Interviewer: The surface in question is a helix that mixes aliphatic side chains with lysines, together with nearby strand and loop residues. It belongs to a 56B-like ribbon-helix-helix domain-containing protein from Nostocaceae.

The target sequence is: MTVANNEITEFTVVKGTIPKSLKIQFKVFCVKKNLEMSEVLETLIKQWIQTGATIPQLSSHLVQDELEEIKGYIPKNLKYQFKVLCKQKQVTMRSVLYALITKLMEKDSFRE

The starting minibinder, 67 residues long, is: NKKEEKNIKQIERLIDILKEYLEEGGDLKIALYVVEYILSEIEKLGIKDKELYEEAMRLKEEIEKAQ

Here is the predicted structure of the unmutated complex.
Amino acid sequence: MTVANNEITEFTVVKGTIPKSLKIQFKVFCVKKNLEMSEVLETLIKQWIQTGATIPQLSSHLVQDELEEIKGYIPKNLKYQFKVLCKQKQVTMRSVLYALITKLMEKDSFRE
Amino acid sequence: NKKEEKNIKQIERLIDILKEYLEEGGDLKIALYVVEYILSEIEKLGIKDKELYEEAMRLKEEIEKAQ
Repeated sequence: MTVANNEITEFTVVKGTIPKSLKIQFKVFCVKKNLEMSEVLETLIKQWIQTGATIPQLSSHLVQDELEEIKGYIPKNLKYQFKVLCKQKQVTMRSVLYALITKLMEKDSFRE
Repeated sequence: NKKEEKNIKQIERLIDILKEYLEEGGDLKIALYVVEYILSEIEKLGIKDKELYEEAMRLKEEIEKAQ
């Protein structure tokens, strides 16, 4: 935590695949909170890692909605940690992101 | 002032998101929620921009007709 004035954080892309209806909910949430999608994705991943990287259970209603890609930019070291944990737990980064966004939207509900 | 301008831009962005969703054939229940949220935010933020309000109301009427 000392001064690291010359440190440059490299960012890299992380991609998720989510239903179209969830993507609009997520975009609305980001605007509502005055946050960029990348900031929210970074926070979700950090929190997932910090709380033990447990495999999220999806409420698996069969979604007939078209799937769409989302992108965010997160620190390279964070993506590496995320990727390693996903590999260790035999899940994909995409599946974890889908679950984390789903949980976030269930907590927030559209009623706010 | 800058705070009011920032709030107006936030509402404009929400309207753009809603329009894009509707053009893509989005779920009308979700669209209705979004437009009602936009209208409630206009009121809560004290935005006096008549054009924003009228645009949001027009979108709401279109969504209600499509149901």

How much is known about this pair?

Designer: Every structure here is computed, and every verdict on binding is inferred from those structures, with nothing measured. The starting design has no reliable predicted placement on the target. It serves as the current lead until something outperforms it.

Interviewer: The first trial makes R13G and E24L in the binder. Would binding suffer?

Designer: Yes, predicted binding would suffer. Both edits remove charges from the binder's first helix, and glycine tends to destabilize helices. That may contribute, but neither design is placed firmly enough for contacts to explain the loss.

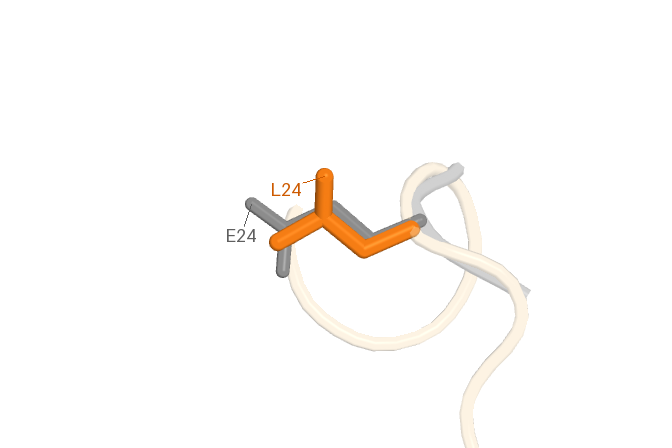
E24L with the old binder laid onto the new pose, old side chain gray and new orange; target residues, blue in close-ups, are too distant to be drawn here. Throughout, dashed lines are the polar contacts of just the one model drawn; the discussion ignores those that don't recur across predictions.

Interviewer: Does R13M with V34K sacrifice binding strength?

Designer: Yes, modelled strength falls. The first helix loses a positive charge, while the second gains one in place of a small hydrophobic side chain. With no dependable pose, and both edits made together, neither can be singled out.

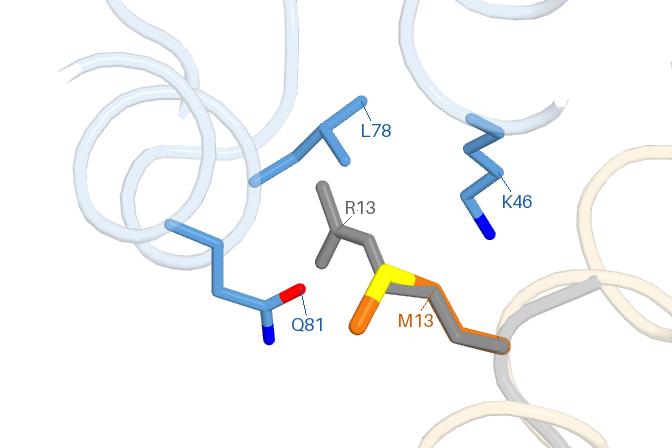
R13M with the old binder laid onto the new pose, showing target Lys46, Leu78 and Gln81.

Interviewer: Would you classify I30F with Y37R as affinity-enhancing, affinity-reducing or neutral?

Designer: Affinity-reducing, by prediction. The binder's second helix gains an aromatic ring at position 30 and trades one for a charge at 37. The docking stays uncertain, so contacts offer no explanation.

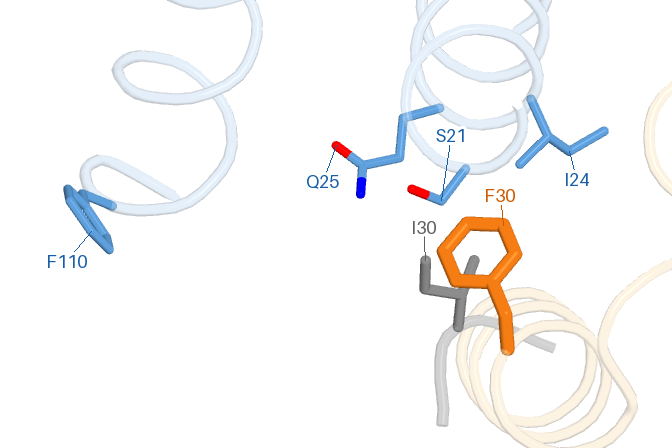
I30F, shown with target Ser21, Ile24, Gln25 and Phe110.

Interviewer: If L14I and Y21V were made, would binding suffer?

Designer: Yes, it is expected to. Both put beta-branched side chains into the first helix, where they are generally less comfortable, and Y21V also removes a large ring. This trial alone cannot separate those effects.

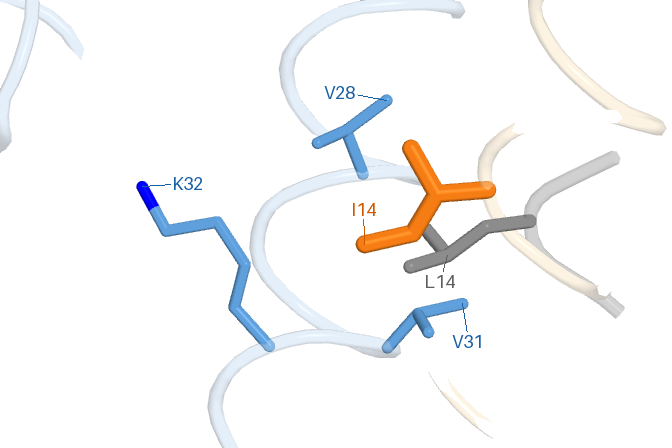
L14I, shown with target Val28, Val31 and Lys32.

Interviewer: Does Y37F by itself sacrifice strength?

Designer: Yes, predicted strength is sacrificed. The edit keeps the ring on the second helix and removes only its hydroxyl. Neither version settles into a trustworthy pose, so I cannot attribute the loss to a particular hydrogen bond.

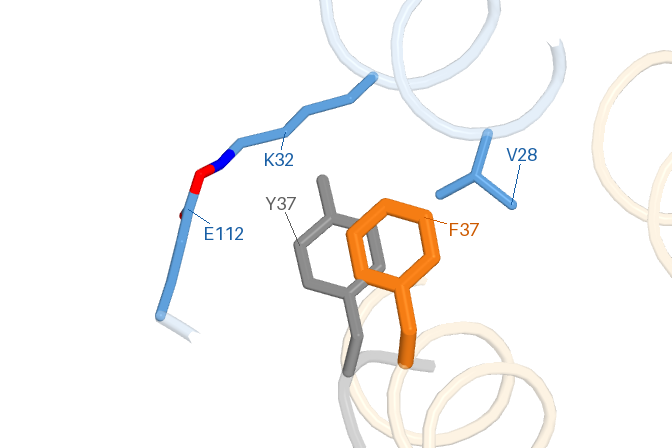
Y37F, shown with target Val28, Lys32 and Glu112.

Interviewer: How would you classify L14M with G25D?

Designer: Neutral in predicted affinity. Methionine keeps binder position 14 hydrophobic, while aspartate adds charge and restricts the backbone in the loop after the first helix. No clear interface emerges, and the starting design remains the current lead.

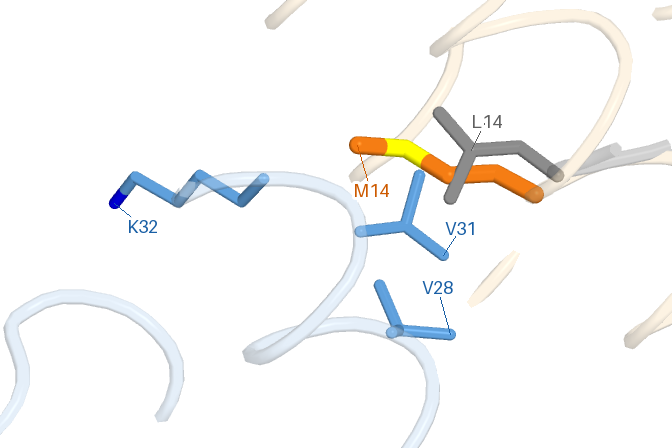
L14M, shown with target Val28, Val31 and Lys32.

Interviewer: Would binding suffer with Y33W?

Designer: No, it would hold about steady in the predictions. A larger aromatic on the second helix leaves the binder's placement as unresolved as before, and the edit is not kept.

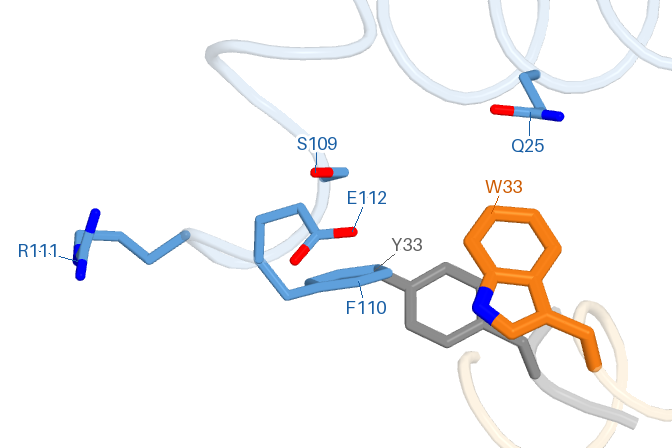
Y33W, shown with target Gln25, Ser109, Phe110, Arg111 and Glu112.

Interviewer: Does I17W cost any binding strength?

Designer: Yes, computed strength drops. Tryptophan is much bulkier than isoleucine and may fit this part of the first helix poorly, though there are no reliable contacts to confirm that.

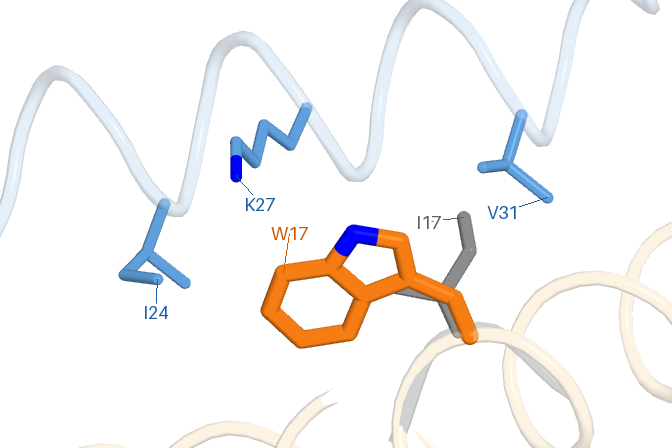
I17W with the old binder laid onto the new pose, showing target Ile24, Lys27 and Val31.

Interviewer: Which class does Y21F with Y37I fall into?

Designer: Neutral, as modelled. Each of the first two helices loses a tyrosine hydroxyl, with a ring surviving at binder position 21 but not at 37. The pose remains doubtful, and the edits could be individually harmless or could offset each other. Neither is retained.

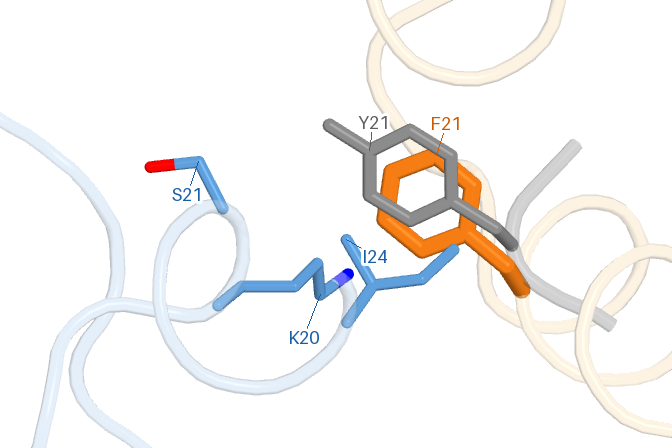
Y21F, shown with target Lys20, Ser21 and Ile24.

Interviewer: If D16N and Y33M were made, would binding suffer?

Designer: No, predicted binding would stay much the same. Unlike the current lead, this variant can be placed on the target. However, binder Asn16 finds no consistent partner, and binder Met33 only grazes target Phe110. Such sparse contact may be why nothing is gained, and the current lead stands.

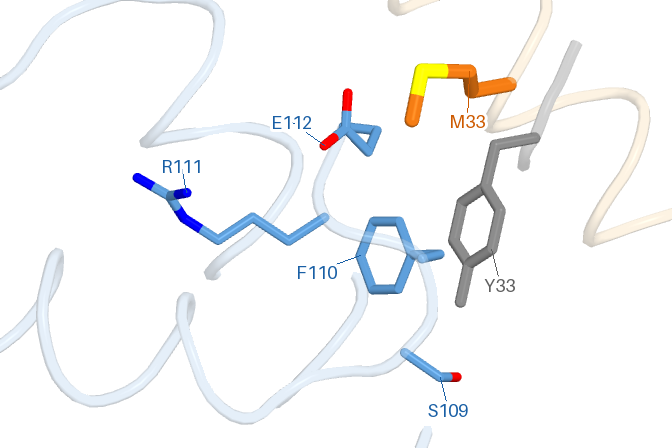
Y33M, shown with target Ser109, Phe110, Arg111 and Glu112.

Interviewer: Does E24W sacrifice strength?

Designer: Yes, the prediction is weaker binding, with no settled pose to explain it. Both trials that swap binder Glu24 for a hydrophobic residue fare worse, which hints that the end of the first helix prefers a polar or acidic side chain.

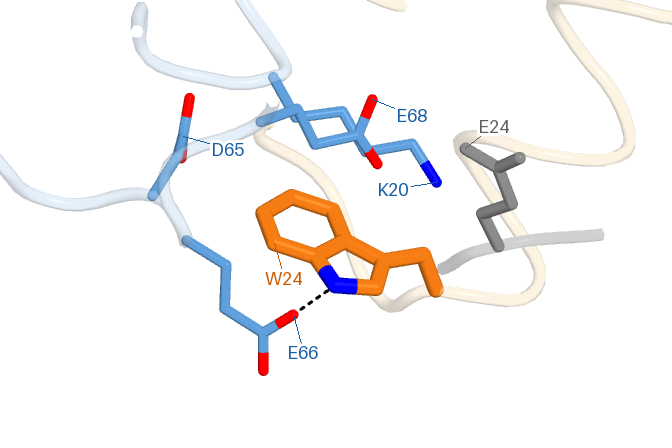
E24W, shown with target Lys20, Asp65, Glu66 and Glu68.

Interviewer: How do you classify G25D with Y37W?

Designer: Affinity-reducing in the predictions. G25D is tolerated alongside L14M, so suspicion falls on the bulky tryptophan at binder position 37. That is only an inference, since Y37W is not isolated and the interface is undefined.

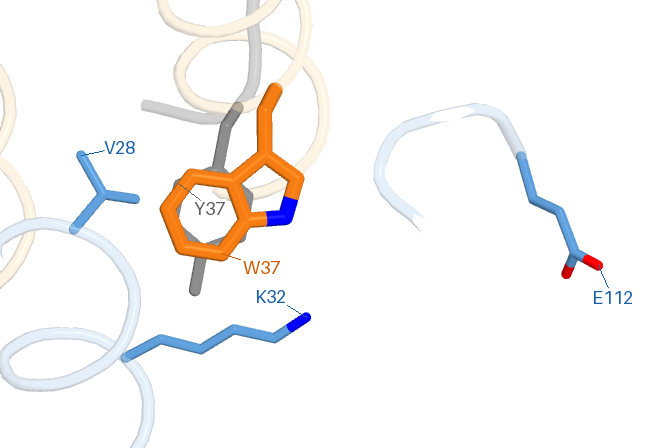
Y37W, shown with target Val28, Lys32 and Glu112.

Interviewer: Would binding suffer from L14I alone?

Designer: No, modelled binding would hold steady, so the current lead is unchanged. The placement is still unclear, but binder position 14 evidently accepts leucine's isomer. That points to Y21V, alone or in combination, as the liability in their earlier pairing.

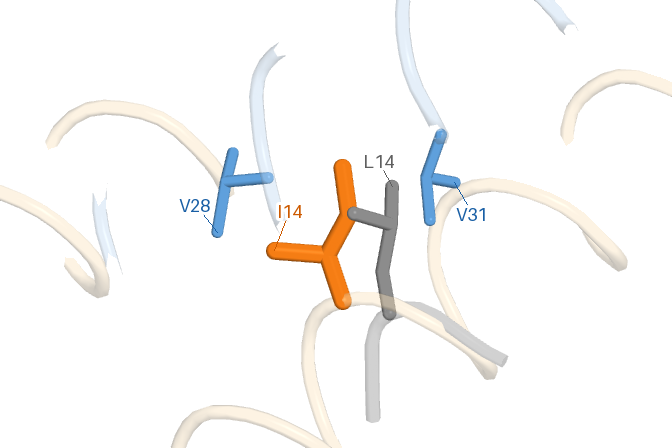
L14I, shown with target Val28 and Val31.

Interviewer: Does Q10D with Y21V sacrifice strength?

Designer: Yes, predicted strength is lost. Both trials containing Y21V fare worse, whereas the one containing Y21F holds level, suggesting that the first helix benefits from a ring there. Aspartate, a poor helix former, may add its own cost, and no firm contacts settle the matter.

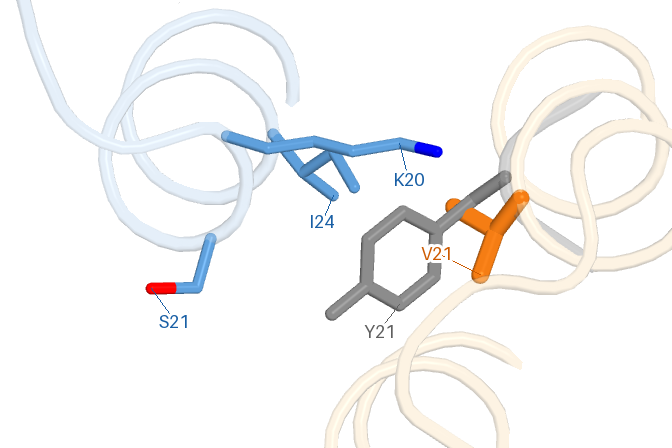
Y21V, shown with target Lys20, Ser21 and Ile24.

Interviewer: Is Y33K affinity-enhancing, affinity-reducing or neutral?

Designer: Affinity-enhancing, by prediction, and it becomes the current lead. Where the tyrosine version has no definite placement, binder Lys33 rests against Glu112, the target's last residue, and forms a salt bridge with it. Tryptophan brings no gain here, nor does methionine in its pairing, so a charged side chain may suit this end of the target better than hydrophobic bulk.

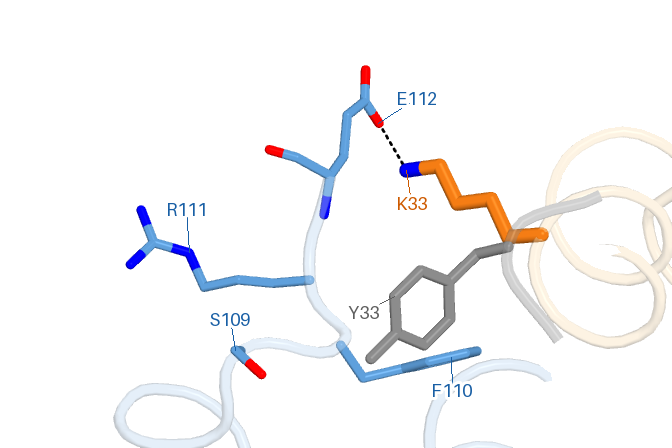
Y33K, shown with target Ser109, Phe110, Arg111 and Glu112.

Interviewer: If I30M and Y37F were added to that design, would binding suffer?

Designer: No, predicted binding would actually improve greatly, and both edits join the current lead. Binder Ile30 meets only target Ser21, whereas the longer, flexible Met30 lies against Ser21, Ile24 and Gln25. Binder Tyr37 touches target Val28, and Phe37 keeps that contact while also reaching Lys32.

The second helix thus covers more of the target helix, plausibly burying more nonpolar surface. Neither edit earns the credit alone. Y37F is unfavorable in the starting design, so either its effect depends on the surrounding residues or I30M outweighs it.

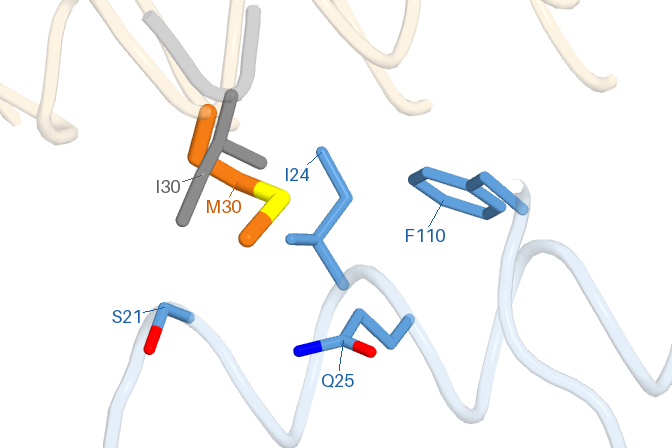
I30M, shown with target Ser21, Ile24, Gln25 and Phe110.

Interviewer: Does adding Q10M and K33E sacrifice strength?

Designer: No, computed strength improves, and both are carried forward. On the first helix, binder Gln10 contacts target Val31 and hydrogen-bonds to the backbone of Val31 and Lys32. Met10 gives up those bonds but keeps the Val31 contact, which suits its nonpolar side chain.

Going into this trial, binder Lys33 lies against target Phe110, without its earlier salt bridge. Glu33 instead contacts target Arg111 and pairs with its charge, while binder Phe37 picks up Phe110. The target's tail offers both charges, which may explain why either sign can find a partner. The gain could come from either edit or both.

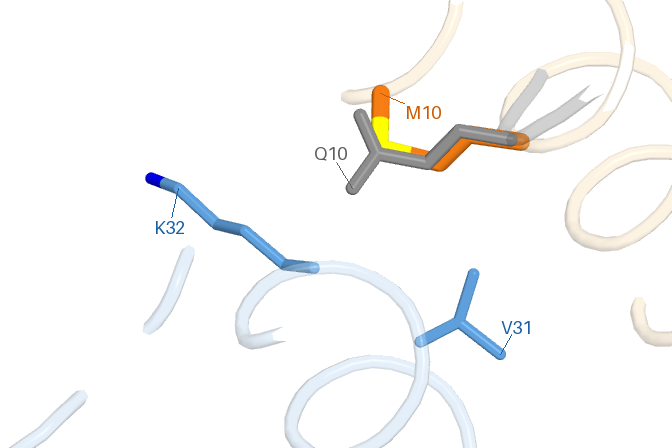
Q10M, shown with target Val31 and Lys32.

Interviewer: How would you classify M30I with F37Y, made on the current lead?

Designer: Strongly affinity-reducing in the predictions, so neither is kept. Binder Ile30 retains target Ser21 but loses Ile24 and Gln25. Binder Tyr37 retains target Val28 but loses Lys32 and Phe110. Reversing the pair shrinks the contact surface even with Met10 and Glu33 in the binder, supporting the idea that this broader packing matters, though again the two edits are not separated.

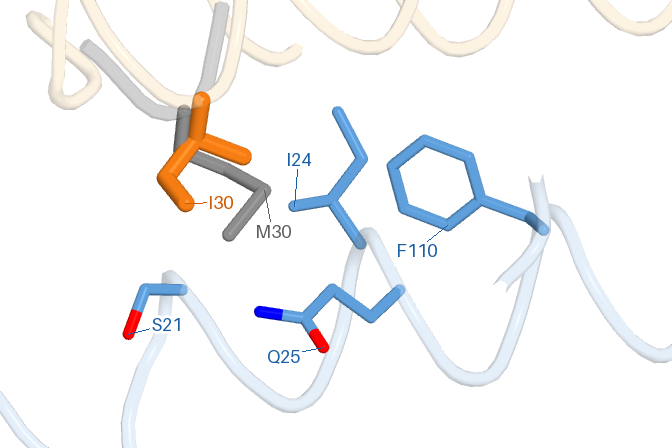
M30I, shown with target Ser21, Ile24, Gln25 and Phe110.

Interviewer: Which design comes out best overall?

Designer: The one carrying Q10M, I30M, Y33E and Y37F relative to the start. It is predicted to bind far better than the starting design, with a confidently modelled interface.

Its sequence is: NKKEEKNIKMIERLIDILKEYLEEGGDLKMALEVVEFILSEIEKLGIKDKELYEEAMRLKEEIEKAQ

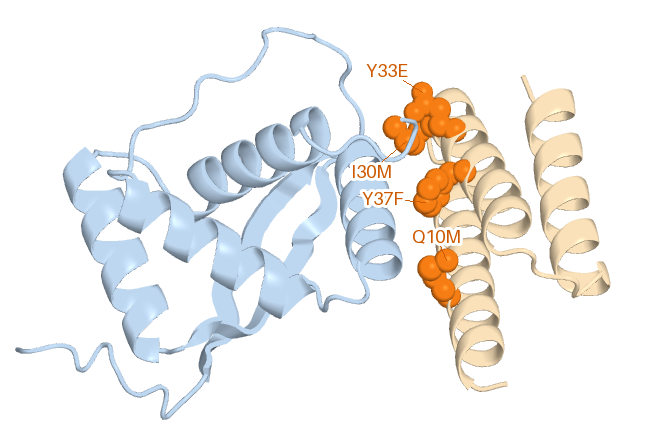
The whole final complex, with the target pale blue, the binder pale orange and the side chains that differ from the start as orange spheres.

Interviewer: What does this target want from a binder?

Designer: The predictions favor two helices presenting a largely nonpolar face. On the binder's first helix, Met10 and Arg13 meet target Val31, Leu14 covers target Val28 and Val31, and Ile17 lies against target Ile24 and Lys27. Binder Tyr21 spans target Lys20, Ser21 and Ile24, and an aromatic ring seems preferable there.

On the second helix, the strongest evidence supports a flexible methionine at 30 together with phenylalanine at 37. Between them they reach along the target helix from Ser21 to Lys32 and across to Phe110, while binder Val34 fills in against target Ile24 and Phe110.

Polar contacts complete the modelled site. Binder Glu33 pairs with target Arg111, and binder Glu20 with target Lys27, although no trial tests Glu20. Binder Glu24 has a backbone hydrogen bond with target Lys20. It also sits near the like charge of target Glu68, yet the variants with hydrophobic replacements fare worse.

The predictions argue against tryptophan at binder positions 17 and 24, valine at 21, and returning to isoleucine and tyrosine at 30 and 37 together. More tentatively, since the evidence comes from paired edits without a clear pose, they favor keeping binder Arg13, avoiding positive charges at 34 and 37, and avoiding tryptophan at 37.